The target is the thiamin/hydroxymethyl pyrimidine-binding YkoF putative domain-containing protein of Brockia lithotrophica.

Target sequence: MEISAQLQLYPLAEEDYGTVIWKAIDRLRAYEDRGLRVEVGPMSTLIAGEADLVWRAVRELFTFAAEGRRIVLVATMSNVCPKRA

Starting minibinder: SEIEEFLGEDFEFTALNQVRLLDLALKKSEEESPEKVLREIDELEEKQLERLREKGASEEEIQMAVQFFAQFKRVFSIVTN

Predicted structure:
């Protein structure tokens, strides 16, 4: 079953939040070899793929980002996959 | 205010700017209150939307700004609750 997640990550530390976000995106892109689609937008990142893969990517993203800092992750999950541009 | 200066005329509605705005708003809410800061954000959102309409911004750009502030206020409420 193919699903999507629209993700917005909010590091709650003042320093290096851009680096945290960049590294988080890089972690998601590592899943592209396994069939995860990653589309980085101006205010969010969309991922889409097989359901177990998407959930795994989200869990690993959250764990990475939350290590040593407080964060908020907003995830909008859907089985209605966004169309290509 | 620092928030008002940050939400200036050529403001870009991006994830990084959202995180910066959150940082500024959280710092200010320590001095004042989350409610006062939210009221300031609401006023500045209205100004930004008015600026976009005056510039003839596309419907897509206006919706991006609306989405930016809606998402910001949701996260701000979570963190300050």
């Amino acid at each position: 079953m193919e699903i999507s997640a629209q993700l917005q990550l909010y590091p709650l530390a003042e320093e290096d939040y851009g680096t945290v976000i960049w590294k988080a995106i890089d972690r998601l892109r590592a899943y592209e070899d396994r069939g995860l689609r990653v589309e980085v937008g101006p205010m969010s990142t969309l991922i889409a793929g097989e359901a177990d893969l998407v959930w795994r990517a989200v869990r690993e993203l959250f764990t990475f980002a939350a290590e040593g800092r407080r964060i908020v992750l907003v995830a909008t999950m859907s089985n209605v996959c966004p169309k290509r541009a | 205010s620092e928030i008002e200066e940050f939400l200036g005329e050529d403001f870009e509605f991006t994830a990084l700017n959202q995180v910066r705005l959150l940082d500024l708003a959280l710092k200010k809410s320590e001095e004042e209150s989350p409610e006062k800061v939210l009221r300031e954000i609401d006023e500045l959102e209205e100004k930004q939307l008015e600026r976009l309409r005056e510039k003839g911004a596309s419907e897509e750009e206006i919706q991006m700004a609306v989405q930016f502030f809606a998402q910001f206020k949701r996260v701000f409420s979570i963190v300050t609750n």

Nothing here was tested in an assay, so every structure and every effect on binding is a model's prediction.

Q: What does isoleucine in place of Phe68, in the binder's fourth helix, do?

A: The variant ranks about level with the starting design, which remains the incumbent. Both side chains rest against the target's Met43, so an aromatic ring seems unnecessary here. Elsewhere, the binder's Gln71 gains contacts while its Gln18 and Met64 lose some.

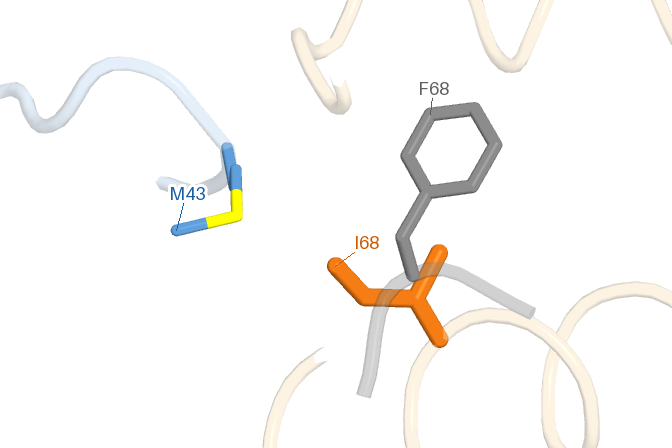
Isoleucine in place of Phe68 beside Met43, with the old side chain gray, the new one orange and target residues blue. These views use one predicted model apiece and draw its polar contacts as dashes; some don't hold up in repeat predictions, and the text doesn't count them.

Q: How does proline in place of Leu16, in the binder's second helix, fare?

A: It is predicted to bind worse and is dropped. Leucine lies against the target's Tyr17, whereas the variant cannot be placed reliably. Proline may both shorten that hydrophobic contact and strain the helix.

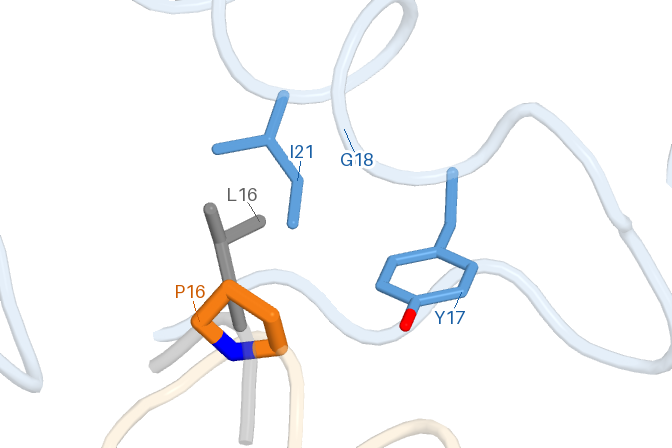
Proline in place of Leu16, with the target's Tyr17, Gly18 and Ile21.

Q: What follows from tyrosine in place of Val19 and lysine in place of Arg20, both in the second helix?

A: The pair ranks lower, so the incumbent stays. Val19 nestles among the target's Tyr10, Pro11 and Tyr17, while Arg20 only grazes Tyr17. No dependable complex emerges for the variant. Crowding by tyrosine is plausible, but this pair cannot separate the two effects.

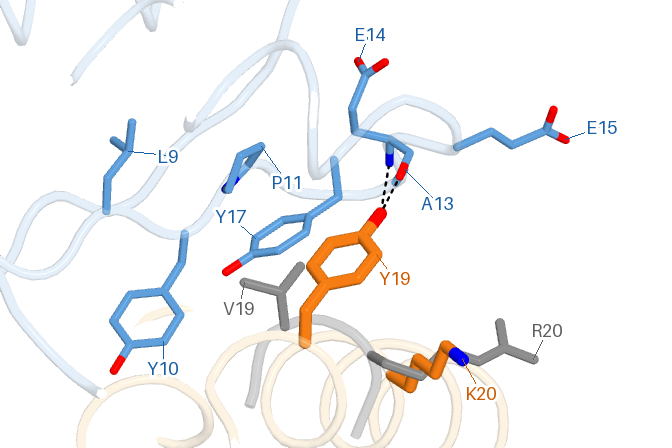
Tyrosine and lysine in place of Val19 and Arg20, near the target's Tyr10, Pro11 and Tyr17.

Q: What about glutamine in place of Asp23, further along that helix?

A: This is predicted to boost binding greatly and becomes the incumbent. Aspartate has no steady partner, but glutamine hydrogen-bonds to the backbone of the target's Pro11 and Glu14 and leans on Leu12. Its longer, neutral side chain can donate hydrogen bonds, and probably suits this loop better than a negative charge near Glu14. The binder's Arg20 and Leu26 also settle against the target's Tyr17 and Leu12, respectively.

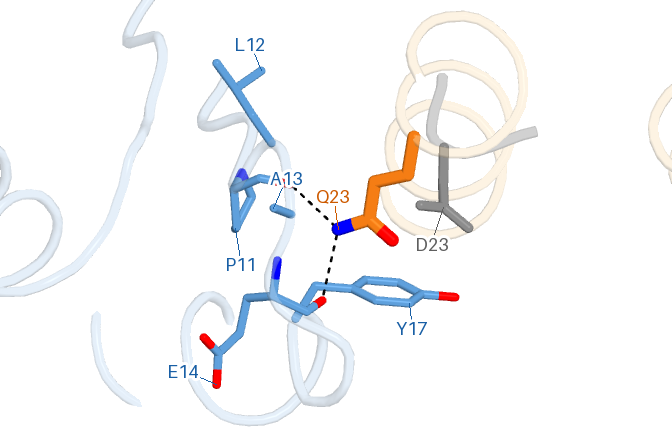
Glutamine in place of Asp23, with the target's Pro11, Leu12 and Glu14.

Q: How does the binder do with serine in place of Leu22 and phenylalanine in place of Met64?

A: It is far inferior by the score, and neither replacement is kept. Leu22, in the second helix, covers the target's Tyr10, and Met64, in the fourth, meets Met43. The variant's pose is uncertain. Lost hydrophobic cover, an ill-fitting ring or both could be responsible.

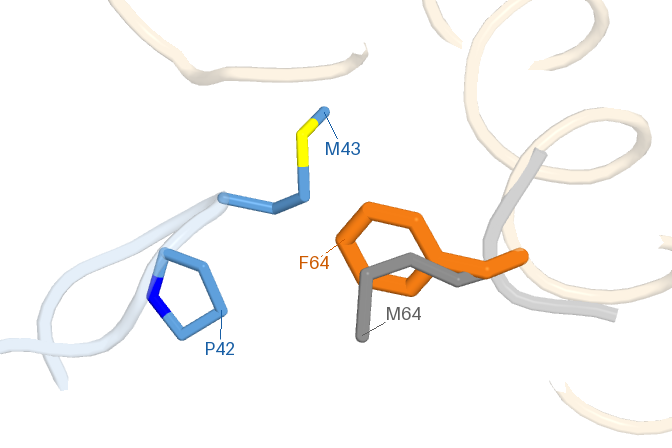
Phenylalanine in place of Met64, with the target's Pro42 and Met43.

Q: What is the effect of histidine in place of the binder's Leu16?

A: The variant is predicted to bind much worse and is set aside. Histidine still touches the target's Tyr17, and the binder's Gln71 gains contact with Gln8, so the contacts do not explain the drop. A polar ring may be a poor substitute for leucine's hydrophobic surface.

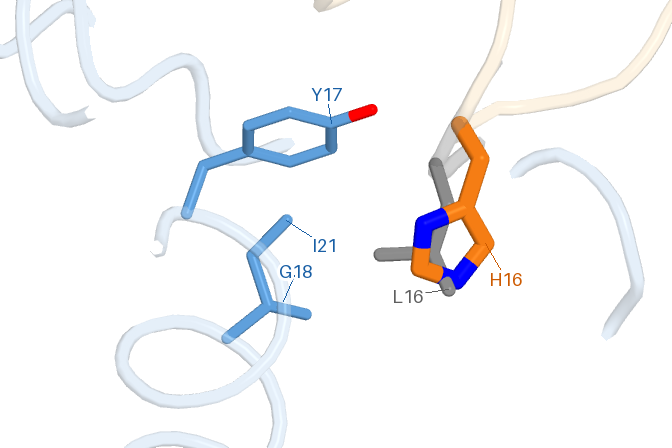
Histidine in place of Leu16, with the target's Tyr17, Gly18 and Ile21.

Q: How does arginine in place of the binder's Leu22 compare with the incumbent?

A: It ranks far lower and is discarded. Leucine's contact with the target's Tyr10 gives way to a complex the model cannot settle on. Taken with the earlier serine variant, this suggests that the position needs a nonpolar side chain.

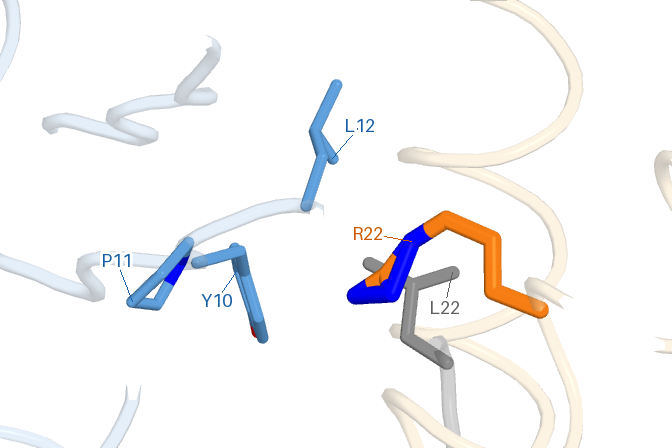
Arginine in place of Leu22, with the target's Tyr10, Pro11 and Leu12.

Q: What happens with tyrosine in place of the binder's Val19, this time alone?

A: It is predicted to diminish binding sharply, and valine stays. Again there is no reliable pose, so tyrosine needs no accompanying replacement to do harm. The space among the target's Tyr10, Pro11 and Tyr17 is probably too tight for a ring.

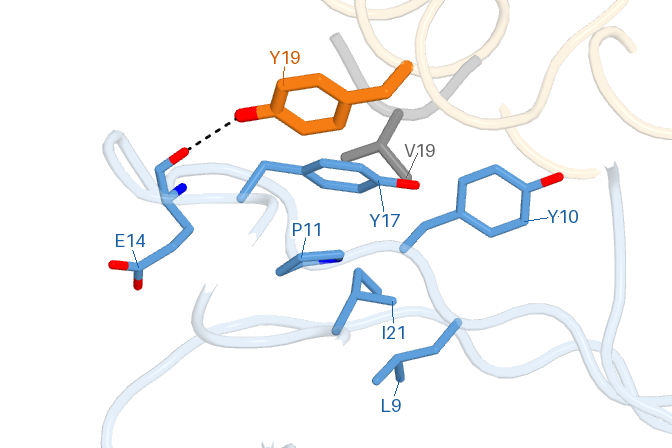
Tyrosine in place of Val19, with the target's Tyr10, Pro11 and Tyr17.

Q: What comes of phenylalanine in place of the binder's Arg20 with isoleucine in place of its Gln23?

A: The variant ranks about the same, leaving the incumbent in place. Phenylalanine keeps contact with the target's Tyr17 and adds Glu14. Isoleucine gives up glutamine's hydrogen bonds but touches Leu12, Glu14 and Tyr17. The binder's Lys27 also forms a salt bridge with Glu14, and its Leu22 reaches Leu12. These gains may offset the lost bonds.

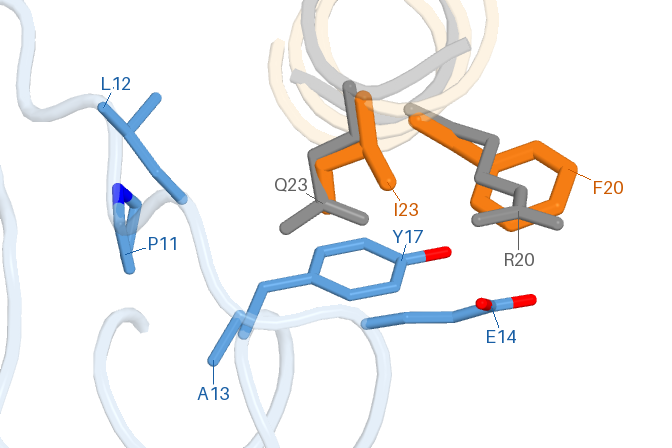
Phenylalanine and isoleucine in place of Arg20 and Gln23, near the target's Leu12, Glu14 and Tyr17.

Q: Where does the binder stand with leucine in place of Val19 and aspartate in place of Gln67?

A: It is predicted to bind far worse, so both are rejected. Gln67, in the fourth helix, lies against the target's Met43, but the variant has no trustworthy pose. Leucine may overfill valine's niche, or aspartate's charge may sit badly beside methionine.

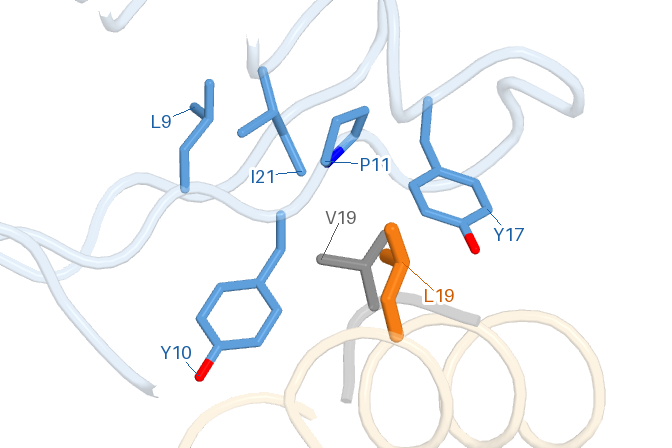
Leucine in place of Val19, with the target's Tyr10, Pro11 and Tyr17.

Q: What does serine in place of Val79, near the end of the binder's fourth helix, do?

A: The variant is much inferior by the score and goes no further. Serine still meets the target's Leu12, and the binder's Gln71 gains contact with Gln8, so no lost contact accounts for this. A small hydroxyl side chain presumably buries Leu12 less well than valine does.

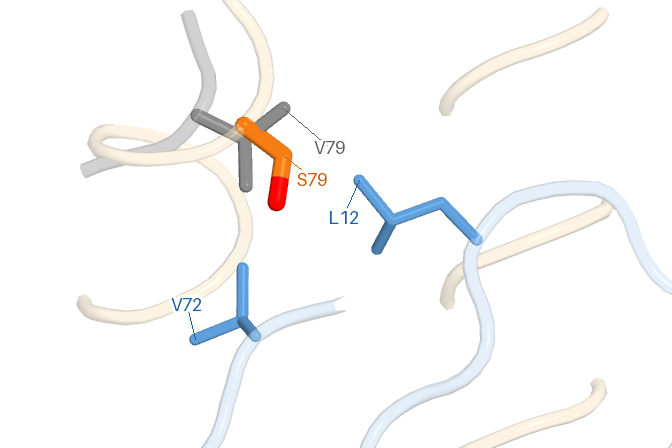
Serine in place of Val79, with the target's Leu12 and Val72.

Q: How does glutamine in place of the binder's Val19 fare?

A: It ranks much lower, and the incumbent holds. Valine's fit against the target's Tyr10, Pro11 and Tyr17 gives way to an uncertain arrangement. Glutamine is longer and polar, and either trait could clash with a snug hydrophobic site.

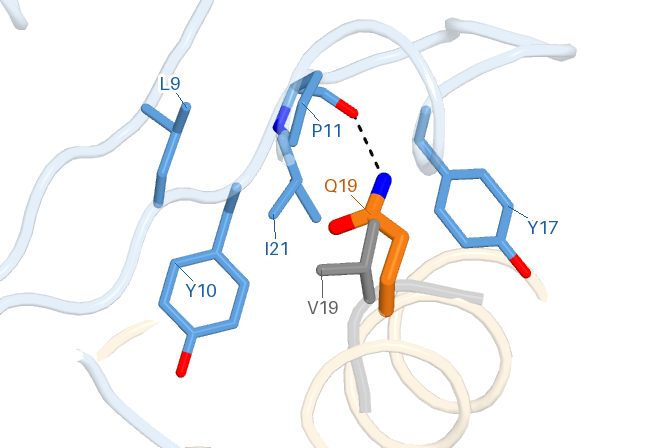
Glutamine in place of Val19, with the target's Tyr10, Pro11 and Tyr17.

Q: What about lysine in place of the binder's Leu16 with histidine in place of its Gln23?

A: Together they are predicted to diminish binding and are not kept. Lysine loses leucine's steady contact with the target's Tyr17. Histidine touches Leu12, Glu14 and Tyr17 and keeps the hydrogen bond to Pro11's backbone, but not the one to Glu14's. The binder's Arg20 and Leu26 also lose contacts, and the cost cannot be pinned on either replacement.

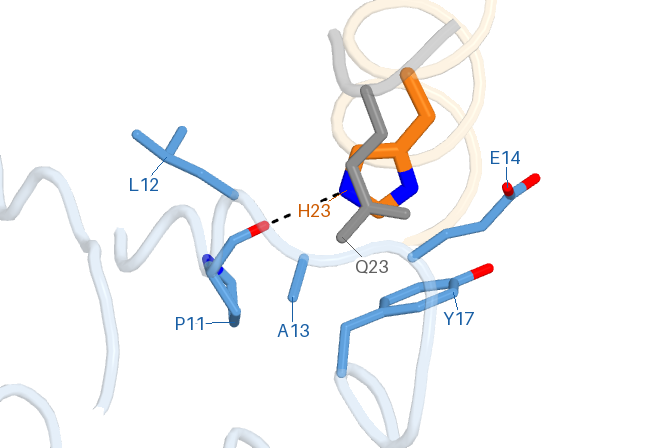
Histidine in place of Gln23, with the target's Pro11, Leu12, Glu14 and Tyr17.

Q: What results from leucine in place of Ala15, in the binder's second helix, and arginine in place of Gln71, in its fourth?

A: The variant is superior by the score and becomes the incumbent. Leucine keeps alanine's backbone hydrogen bond with the target's Pro42 and its contact with Met43, while reaching Gln8 and Tyr10. Arginine trades a hydrogen bond to Gln8 for one to Met43's backbone and lies against both residues, as the binder's Met64 leaves Met43. Either leucine's extra bulk or arginine's reach could supply the gain.

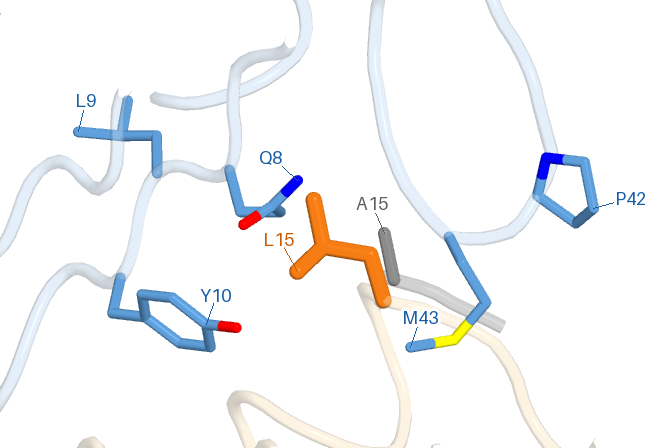
Leucine in place of Ala15, with the target's Gln8, Tyr10, Pro42 and Met43.

Q: What is the effect of proline in place of the binder's Arg20?

A: It is predicted to bind much worse and is dropped. Proline still touches the target's Tyr17, and the binder's Gln23 gains Ala13, but its Leu16 loses Tyr17. Lacking a backbone amide hydrogen, proline probably distorts the helix that carries these residues.

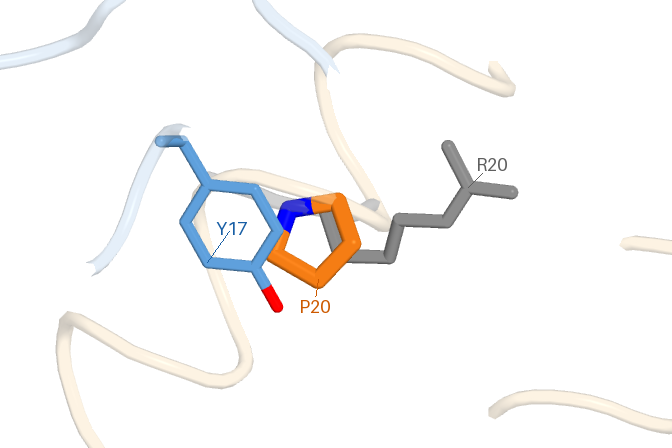
Proline in place of Arg20, with the target's Tyr17.

Q: How does phenylalanine in place of the binder's Val19 compare?

A: It is far inferior by the score, so valine remains. The model finds no convincing way to dock the variant. Phenylalanine is hydrophobic like valine, which points to size or shape as the constraint beside the target's Tyr10, Pro11 and Tyr17.

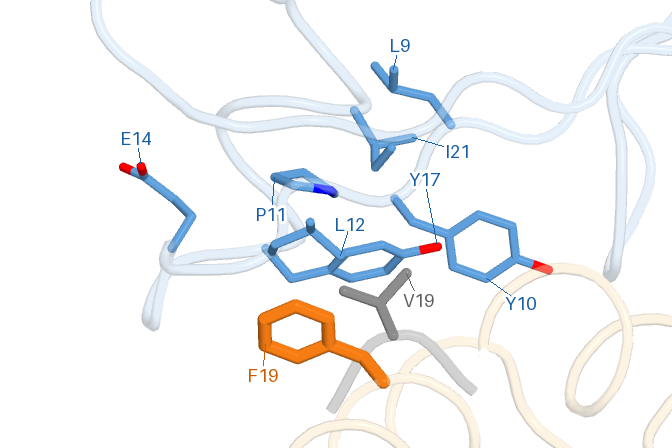
Phenylalanine in place of Val19, with the target's Tyr10, Pro11 and Tyr17.

Q: What follows from lysine in place of the binder's Arg20 and glutamate in place of its Arg71?

A: The pair is predicted to bind better and forms the new incumbent. Lysine preserves the contact with the target's Tyr17. Glutamate gives up arginine's hold on Met43 and hydrogen-bonds to Gln8, whose amide suits an acceptor. The binder's Leu16 adds a backbone hydrogen bond to Tyr17, and its Gln23 reaches Ala13. Neither replacement can be credited alone.

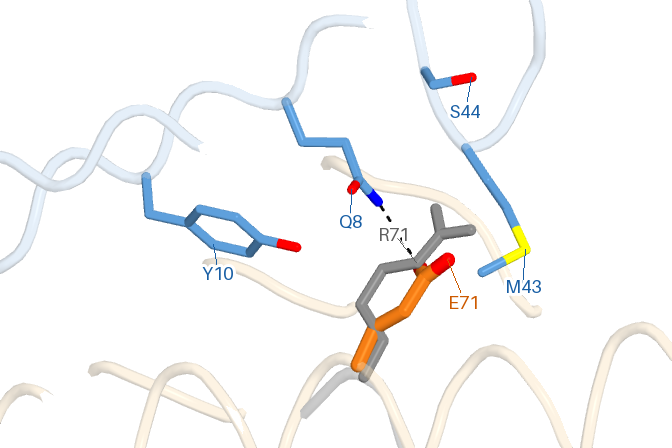
Glutamate in place of Arg71, with the target's Gln8, Tyr10 and Met43.

Q: What does arginine in place of Gln18, in the binder's second helix, do?

A: It ranks higher and takes over as the incumbent. Glutamine lies against the target's Tyr10 and hydrogen-bonds to it. Arginine bonds to Tyr10, Gln8 and the backbone of Met43, and also rests against Met43. Its length and multiple donors likely let it bridge these sites. The binder's Leu16 gains the target's Ile21, and its Met64 and Gln67 regain Met43.

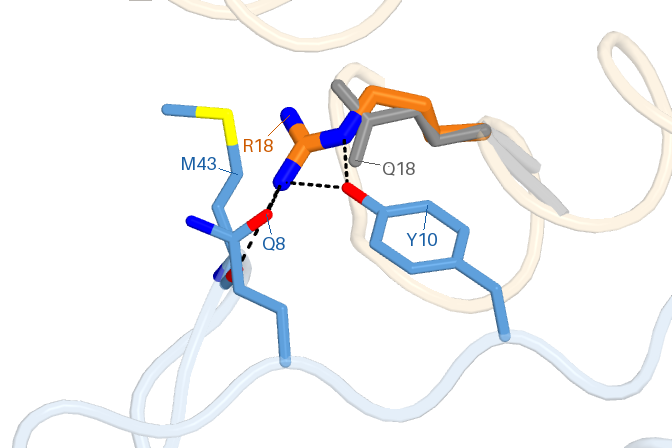
Arginine in place of Gln18, with the target's Gln8, Tyr10 and Met43.

Q: How does the binder fare with tyrosine in place of Phe13, in a loop, and phenylalanine in place of Leu26, in the second helix?

A: The variant ranks far lower and is discarded. Phe13 skims the target's Pro42 and Met43, and tyrosine skims only Met43. Leu26 sits firmly against Leu12, whereas phenylalanine merely brushes Leu12 and Arg70. The binder's Arg18 and Gln23 also lose contacts. Looser packing around Leu12 may contribute, though the replacements are not separated.

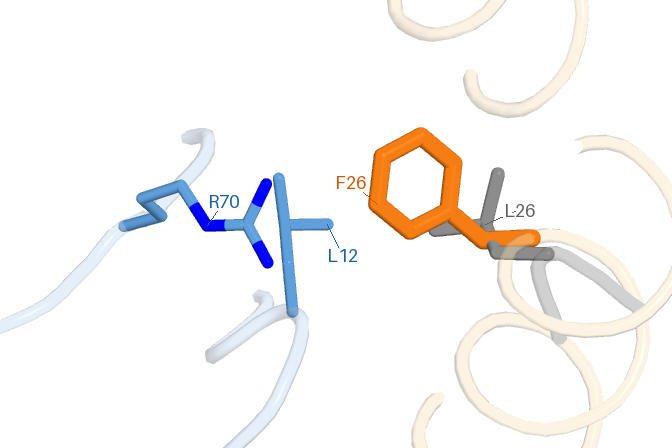
Phenylalanine in place of Leu26, with the target's Leu12 and Arg70.

The best design carries Leu15, Arg18, Lys20, Gln23 and Glu71. It ranks far higher than the start, and its interface is modelled with confidence.

Final sequence: SEIEEFLGEDFEFTLLNRVKLLQLALKKSEEESPEKVLREIDELEEKQLERLREKGASEEEIQMAVQFFAEFKRVFSIVTN

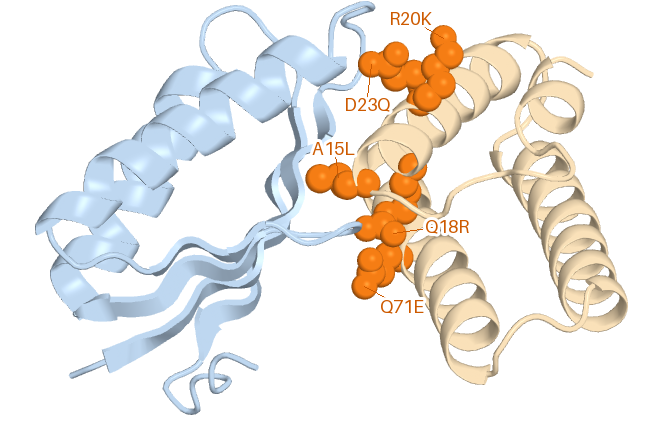
The final complex, with the target pale blue, the binder pale orange and side chains that differ from the start as orange spheres.

The predictions favor a hydrophobic core on the binder's second and fourth helices. Compact Val19 fits among the target's Tyr10, Pro11 and Tyr17, and Leu16 covers Tyr17, Ile21 and Trp22. The binder's Leu22, Leu26, Val75 and Val79 surround the target's Tyr10 and Leu12, while its Leu15, Met64 and Phe68 gather at Met43, with isoleucine tolerated at 68.

Around that core, they favor long polar side chains on the binder: glutamine at 23 for the target's loop backbone and arginine at 18 for Gln8, Tyr10 and the Met43 backbone. Leu15, Lys20 and Glu71 are supported only as members of pairs, and isoleucine at 23 with phenylalanine at 20 ranks about level with glutamine and arginine there. The predictions disfavor larger residues at binder position 19, proline at 16 or 20, polar replacements at 16, 22 or 79, and aspartate at 23.